Mutations in a minibinder against a clostridial exonuclease domain-containing protein

Target, an exonuclease domain-containing protein from Clostridia (possibly a single domain of it): MDTIILDMEWNQPFSKKRMVKSPVCLTGEIIQIGVVKLDKNYCIVDTFKIMITPQYYTKMHKKVSDLTKITTEELQYGFSFPAALKYFRAWCGKEFIFLTWGTDDITTLHANLELHGLDSAWIPESYDIQPIFDEQITKEKRQVSLSDAAKK

Starting minibinder, 93 residues: SSRRRRARSLSSRLGLPRWELVAPLFYARLIMMEWKAVDRVRDPAARRRVRRAGRRLVREAQRLSERYNSASPDQRARILGQFLDLFAEFARL

Predicted complex (target, then binder):
Amino acid sequence: MDTIILDMEWNQPFSKKRMVKSPVCLTGEIIQIGVVKLDKNYCIVDTFKIMITPQYYTKMHKKVSDLTKITTEELQYGFSFPAALKYFRAWCGKEFIFLTWGTDDITTLHANLELHGLDSAWIPESYDIQPIFDEQITKEKRQVSLSDAAKK
Amino acid sequence: SSRRRRARSLSSRLGLPRWELVAPLFYARLIMMEWKAVDRVRDPAARRRVRRAGRRLVREAQRLSERYNSASPDQRARILGQFLDLFAEFARL
Repeated sequence: MDTIILDMEWNQPFSKKRMVKSPVCLTGEIIQIGVVKLDKNYCIVDTFKIMITPQYYTKMHKKVSDLTKITTEELQYGFSFPAALKYFRAWCGKEFIFLTWGTDDITTLHANLELHGLDSAWIPESYDIQPIFDEQITKEKRQVSLSDAAKK
Repeated sequence: SSRRRRARSLSSRLGLPRWELVAPLFYARLIMMEWKAVDRVRDPAARRRVRRAGRRLVREAQRLSERYNSASPDQRARILGQFLDLFAEFARL
């Protein structure tokens, strides 16, 4: 069984009035998937990254572009979401779990799959690792700002 | 998902106690931070410097992760401190 660290970027609507609400309330439209695969010894065995051209939020929101440095022009060179997911799923393989920082990545992935009418049953057990870090930081004598680093 | 009855804990799913997971998870997080830091720099010379520095930190994190599970309790506390120092160093890139 492989462990896959998942981190995505998504664009957002300019306002609530511009938010897609059917078939799903689309708070974020995925524009990049980044993943690292770890073996049973937690060594890196592969990485994968793919850009995705959004269908609805086609111009970068300023907050997102400031954070990610992804430009509206760069979005034009991405794959469609269905094509990107085909490549991503093939890369993941058959037996794996997802680890994420927070729960938004998995929630956003489900929403984008539903938006495109794509099956989500392939999504494995997924775990938010931030509480694990928070627990261990409490046990460590030194204070640490891992939560701040996660927000960067 | 809301359709799940009960999910296995990460420890149960991996067959590892929670303390053994900490170092691999720190290592994995640093990999993600390295990607983001490099992607955010557009100047070619600055990007090469950030990539080089980030790769050094990731290699050090990998070595710490490999030693963590066989380490004594005192050594594990020290290794966690070294991971935290790497996080701080990387945030300054």

The site combined a hydrophobic surface, including target I5, Y42, I44, L99, Y127, I129 and F133, with charged residues such as D7, K49 and E74. The binder met it mainly through helix 2, with help from helices 1 and 4. All structures and outcomes described here were computed, and none was tested by experiment.

Candidate 1 combined R40M in helix 2 with L80F in helix 4 and was disfavored by the calculation relative to the start. Binder R40 had hydrogen-bonded to the backbone of target L67 and lain against K69, while binder L80 had rested on target E140. Methionine cannot donate that hydrogen bond, a possible cost, but the candidate could not be placed reliably on the target.

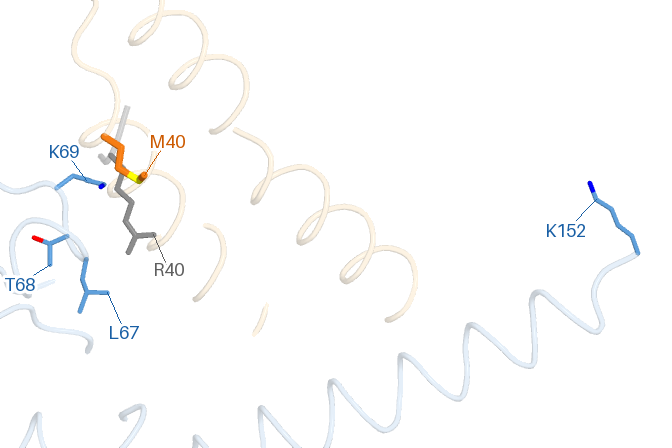
R40M near target L67, T68, K69 and K152, with the old side chain gray, the new one orange and target residues blue. Each close-up shows one of several predicted models, with close polar atoms joined by dashes; the text goes by what most predictions agree on, which may be fewer bonds.

Candidate 2 carried the loop mutations S2R and R42K, and the modelled interface improved. Binder position 2 made no lasting contact in either form. K42 kept the arginine's salt bridge to target E74 and added a hydrogen bond to the backbone of target K69, suggesting that the shorter cation fitted well. Both mutations entered the running best.

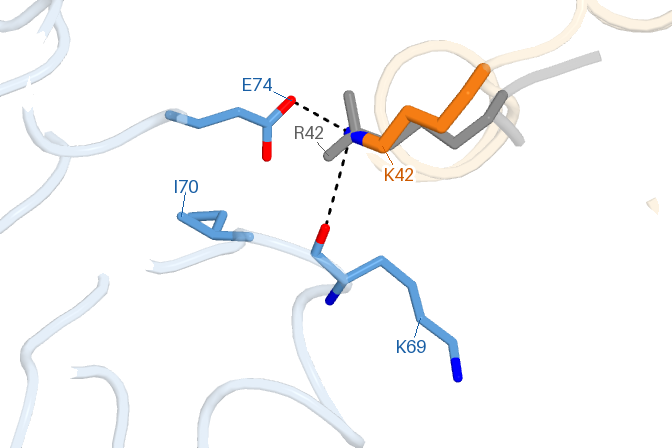
R42K beside target K69, I70 and E74.

With S9V in a loop and F26W and R29N in helix 2, candidate 3 was disfavored. Valine lost the serine's marginal contact with target Y127. Tryptophan stayed on target F133 and also reached I137, while asparagine left target W101 for L146. Binder L14 also came away from target I97, and no single mutation could be blamed.

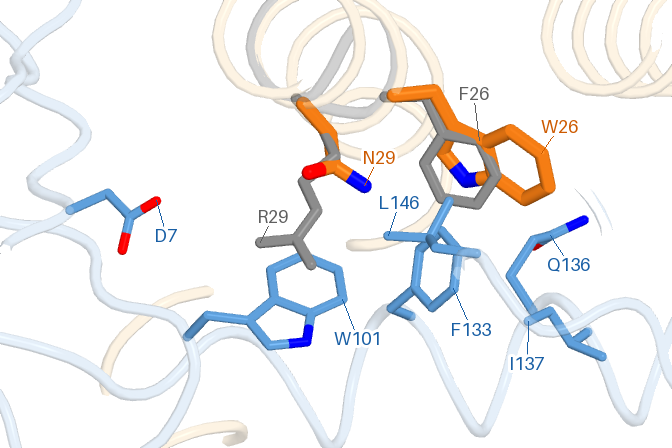
F26W and R29N among target W101, F133, I137 and L146.

The modelled interface deteriorated sharply in candidate 4, which placed K36P and R40A in helix 2 and L80M in helix 4. No dependable pose emerged. Binder K36 had formed salt bridges with target D7 and E9, R40 had bonded to the target L67 backbone, and L80 had only grazed target Q136 and E140. Losing these cations and putting proline in a helix were both plausible causes.

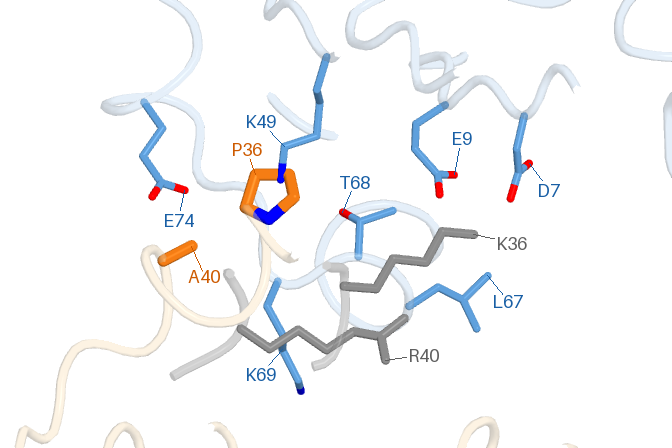
K36P and R40A laid onto the earlier pose, near target D7, E9, L67 and K69.

Candidate 5, with L14T in helix 1 and R29Y in helix 2, was disfavored. Tyrosine kept the arginine's contact with target W101, bonded to its backbone and reached I5 and I129. The smaller, more polar threonine, however, lost the leucine's packing against target Y42 and I97, and binder L10 left target L99 and Y127. Loosening of helix 1 may have outweighed the tyrosine's gains.

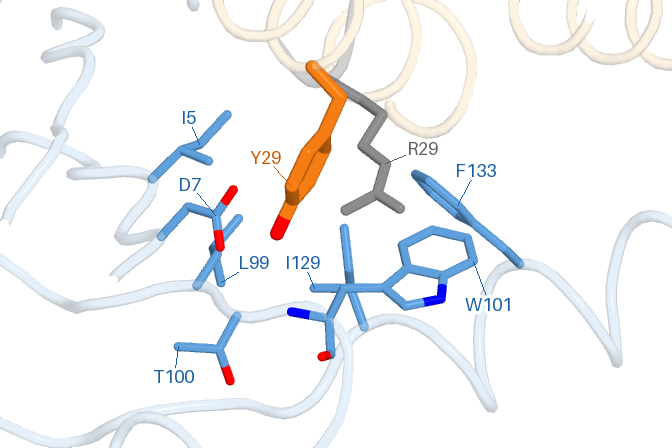
R29Y with target I5, W101, I129 and their neighbours.

The calculation favored candidate 6, comprising L16A in a loop, R29A in helix 2 and A88R in helix 4. The alanines preserved the contacts of the longer side chains, A16 with target Y42 and A29 with target W101, and position 88 had no stable partner. Binder L14 gained a backbone hydrogen bond to target Y42, while binder L25 and M32 reached target I132 and L146, respectively. Smaller side chains may have allowed closer seating. All three mutations were carried forward.

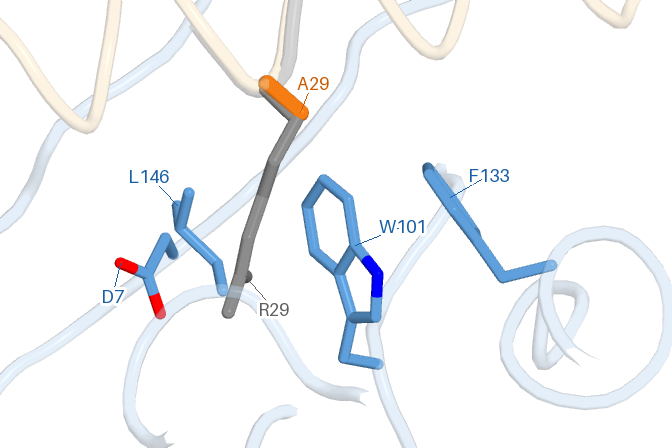
R29A near target D7, W101, F133 and L146.

Candidate 7 paired A7Y in a loop with L21Q in helix 2 and was strongly disfavored. Where alanine had made no steady contact, tyrosine packed and hydrogen-bonded around target T100, G102 and I106, and the binder shifted. Glutamine only brushed target Y42, on which the leucine had packed, and binder L14 lost its backbone bond to that residue. The new contacts may have come at the expense of the established fit.

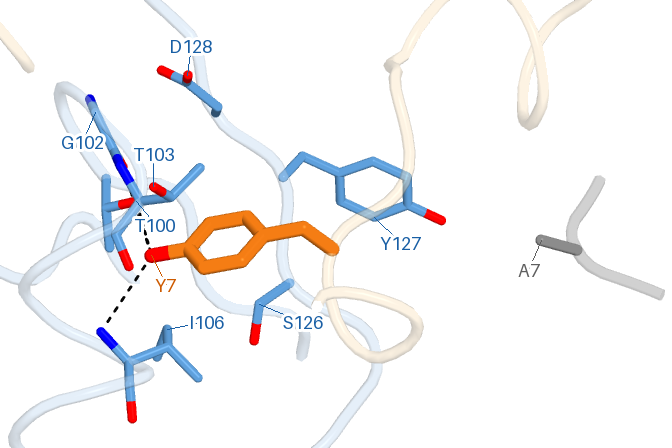
A7Y near target T100, G102, I106 and Y127, with the old binder laid onto the new pose.

R8Q in a loop and L25E in helix 2 made up candidate 8, whose modelled interface deteriorated greatly. Binder R8 had only skimmed target E125 and Y127, whereas L25 had nestled against target I5, I129 and I132. A carboxylate among those hydrocarbon side chains was the likelier problem, although the new pose was too uncertain to show this.

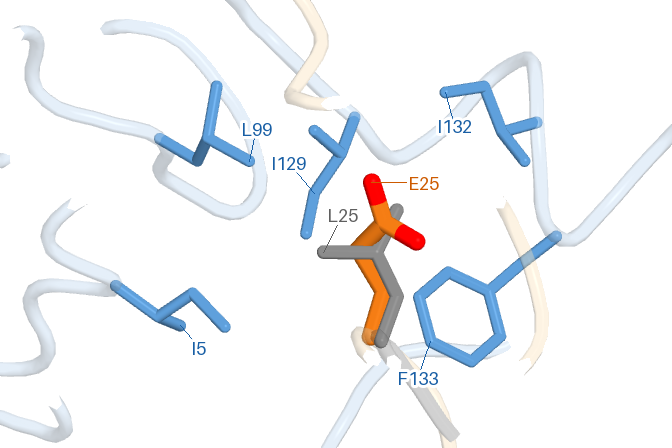
L25E laid onto the earlier pose, among target I5, L99, I129, I132 and F133.

Candidate 9, the lone loop mutation S9R, was heavily disfavored. Serine had lightly touched target Y127, and arginine found no steady partner. Farther away, binder L25, M32 and M33 lost their packing on target I132, L146 and A149, respectively. The local contacts did not explain so large an effect.

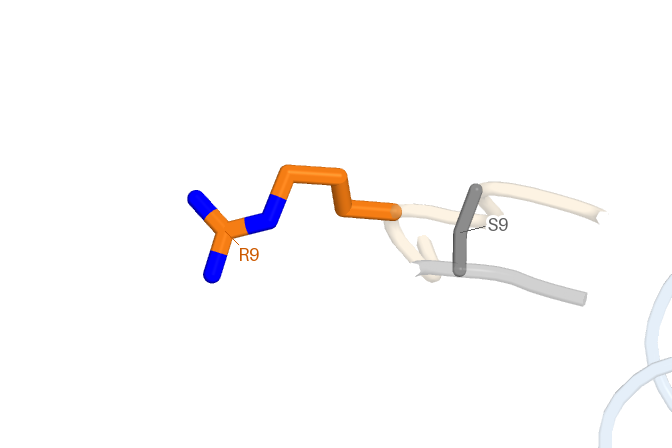
S9R with the old binder laid onto the new pose and no target residue close enough to draw.

In candidate 10, L14M in helix 1 and I31M in helix 2 brought a marked deterioration of the modelled interface. Binder L14 had packed against target Y42 and I97, and I31 against target V36 and I44; the mutant had no trustworthy placement. Methionine is also hydrophobic but is unbranched and more flexible, so shape probably mattered at one or both positions.

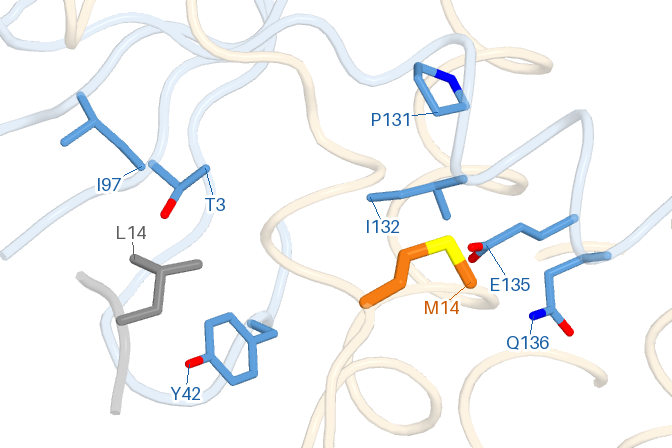
L14M laid onto the earlier pose, with target residues including T3, Y42 and I97.

Candidate 11 introduced L21I in helix 2 with L80W and L84F in helix 4, and the calculation strongly disfavored it. Binder L21 had lain on target Y42 and L84 on target I137, with L80 just reaching target Q136. The new pose was unresolved. Aromatic bulk may have crowded helix 4, or the branching of isoleucine may have suited position 21 poorly.

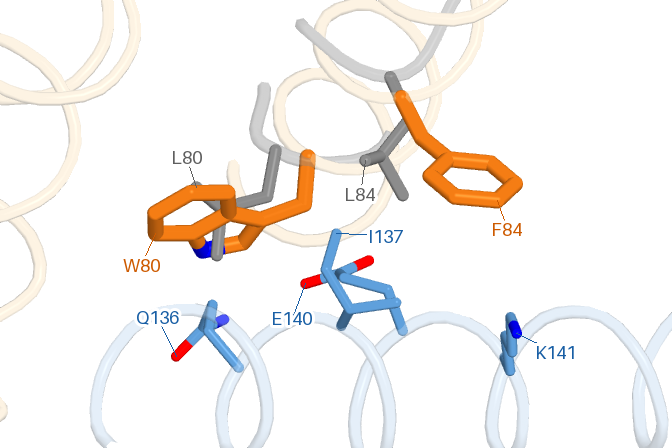
L80W and L84F near target Q136, I137, E140 and K141.

The modelled interface improved with candidate 12, the single loop mutation R6A. Neither side chain contacted the target consistently, and binder L84 lost its packing on target I137, so the contacts left the gain unexplained. R6A joined the running best.

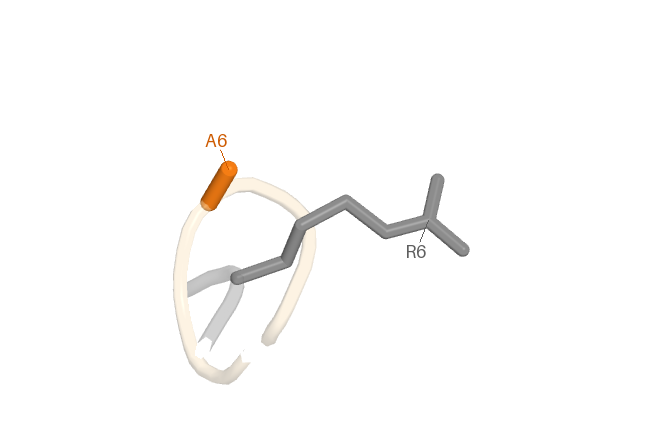
R6A with the old binder laid onto the new pose and no target residue within drawing range.

Candidate 13, bearing Y27E in helix 2 and A61G in helix 3, was favored. Glutamate lay against target I44 as tyrosine had, presumably through its methylene groups, so that contact did not require a ring. Position 61 had no steady target contact before or after, and binder P24 gained packing on target L38. Both mutations were retained, although their contributions could not be separated.

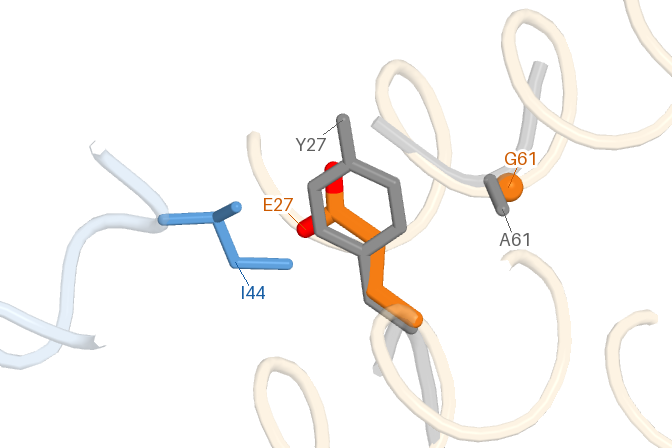
Y27E and A61G with target I44.

Candidate 14 added E20L in helix 2 and Q62R in helix 3, and the modelled interface improved. Leucine packed on target Y42, which glutamate had scarcely reached, and arginine made a new, faint contact with target I44. Binder R13, R18 and L21 gained packing on target I97, I132 and L99, respectively, while binder A29 left target W101. A nonpolar neighbour plausibly suited the Y42 ring better than an acid did. The pair became part of the running best.

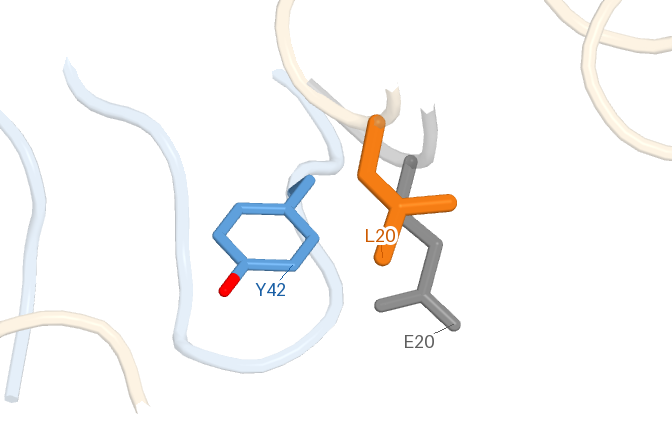
E20L beside target Y42.

F26Y in helix 2, candidate 15, left the modelled interface essentially unchanged in quality. Either ring packed against target F133 and I137, so the hydroxyl appeared to be tolerated. Binder Y68 gained a hydrogen bond to target E140, and binder L21 lost target L99. The running best kept F26.

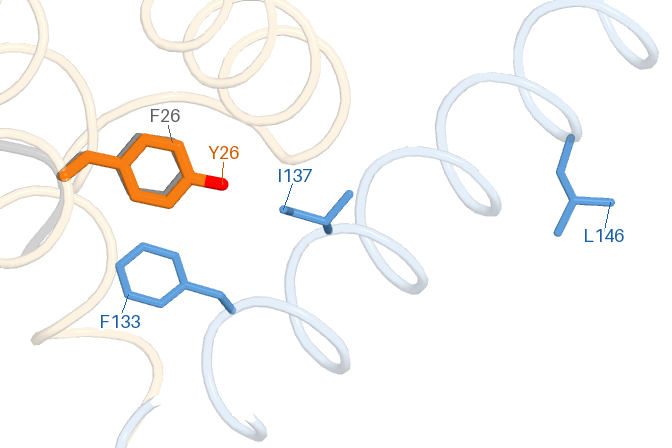
F26Y near target F133, I137 and L146.

The calculation disfavored candidate 16, which had W35G in helix 2 and F87A in helix 4. The tryptophan had covered target G34, T47 and K49, whereas glycine barely reached K49. Position 87 had no stable contact in either form. Loss of the broad indole surface, or glycine's poor helix propensity, probably outweighed the new packing of binder M32 on target V35 and V36.

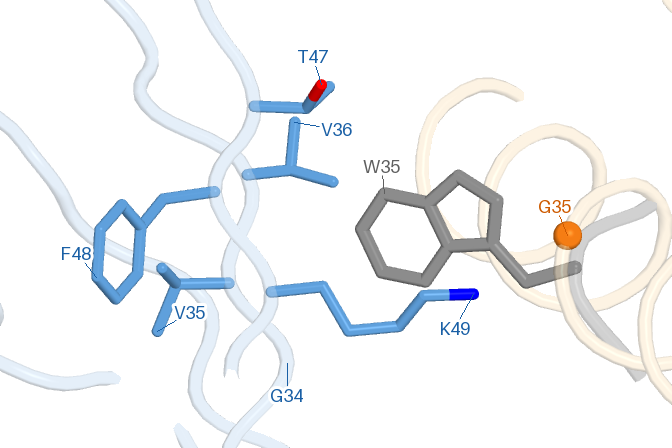
W35G opposite target G34, T47, K49 and adjacent residues.

Candidate 17 joined W35H in helix 2 to G81W in helix 4, and the modelled interface deteriorated severely. The smaller histidine ring held target T47 but lost G34 and K49. Binder G81 had grazed target R142, and its replacement found no steady partner. The decline exceeded that seen with glycine at position 35, so either histidine's polarity or the bulk at position 81 may have added a penalty.

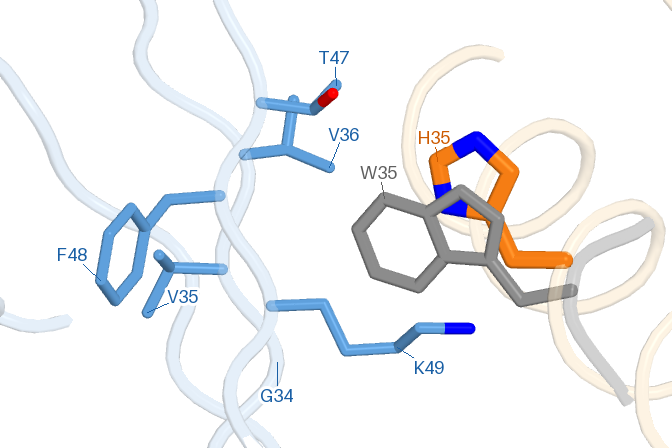
W35H with target G34, V35, V36, T47, F48 and K49.

Candidate 18, with R18E and W35G in helix 2 and D43E in a loop, was disfavored. Binder E18 still packed on target I132, but the charge reversal removed the salt bridge to target E135. Glycine again kept only a trace of the tryptophan's contact, at target K49, and binder position 43 remained without a partner. Either loss could have contributed.

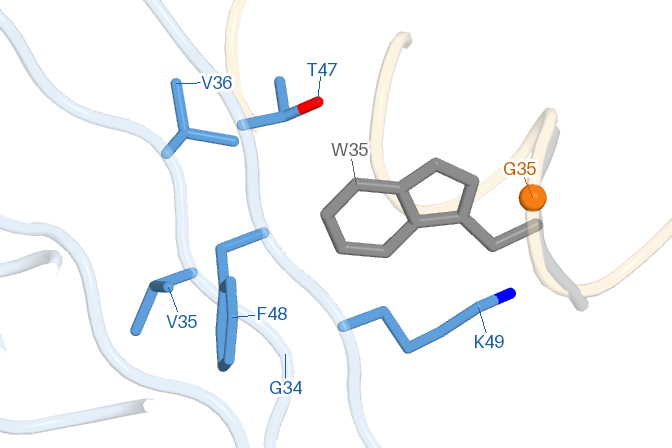
W35G near target G34, V36, T47 and K49.

Candidate 14 was the best design overall. It was strongly favored over the start, had a confidently predicted interface, and carried S2R, R6A, L16A, E20L, Y27E, R29A, R42K, A61G, Q62R and A88R.

Final sequence: SRRRRAARSLSSRLGAPRWLLVAPLFEAALIMMEWKAVDRVKDPAARRRVRRAGRRLVREGRRLSERYNSASPDQRARILGQFLDLFREFARL

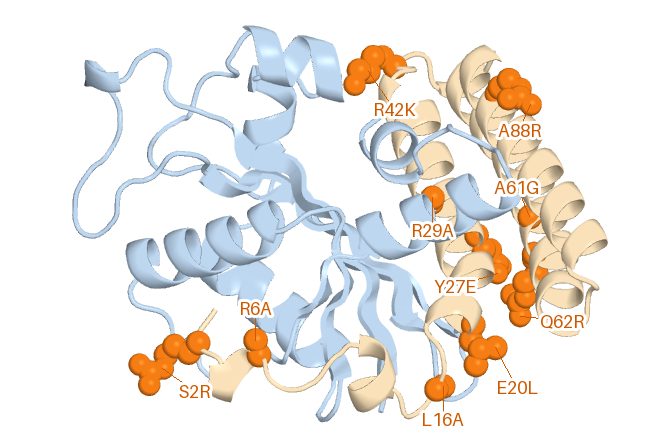
The final complex, with the target pale blue, the binder pale orange and side chains that differ from the start as orange spheres.

Against this target, the predictions favored a hydrophobic face built from binder helices 1 and 2. Leucines at 14, 20 and 21 surrounded target Y42, L10 lay on target L99 and Y127, L25 on target I5 and I129, and I31 on target I44 and T47. Phenylalanine or tyrosine served at position 26 against target F133 and I137, and tryptophan was preferred at 35 over target G34, T47 and K49. Alanine sufficed at 16 and 29. Around this face, the favored designs kept complementary charges: binder R13, R18, K36 and K42 met target E125, E135, the D7 and E9 pair, and E74, respectively, while binder D39 met target K49. They also kept R40 beside target K69.

The predictions disfavored designs with polar replacements at binder 14, 21 or 25, methionines at 14 and 31, a smaller residue at 35, loss of the cations at 18, 36 or 40, or new aromatics in helix 4. These preferences were inferred from combined mutations, and only the penalty for arginine at position 9 was isolated. Extra contacts from a large side chain were not rewarded when the packing of helix 1 was lost alongside them.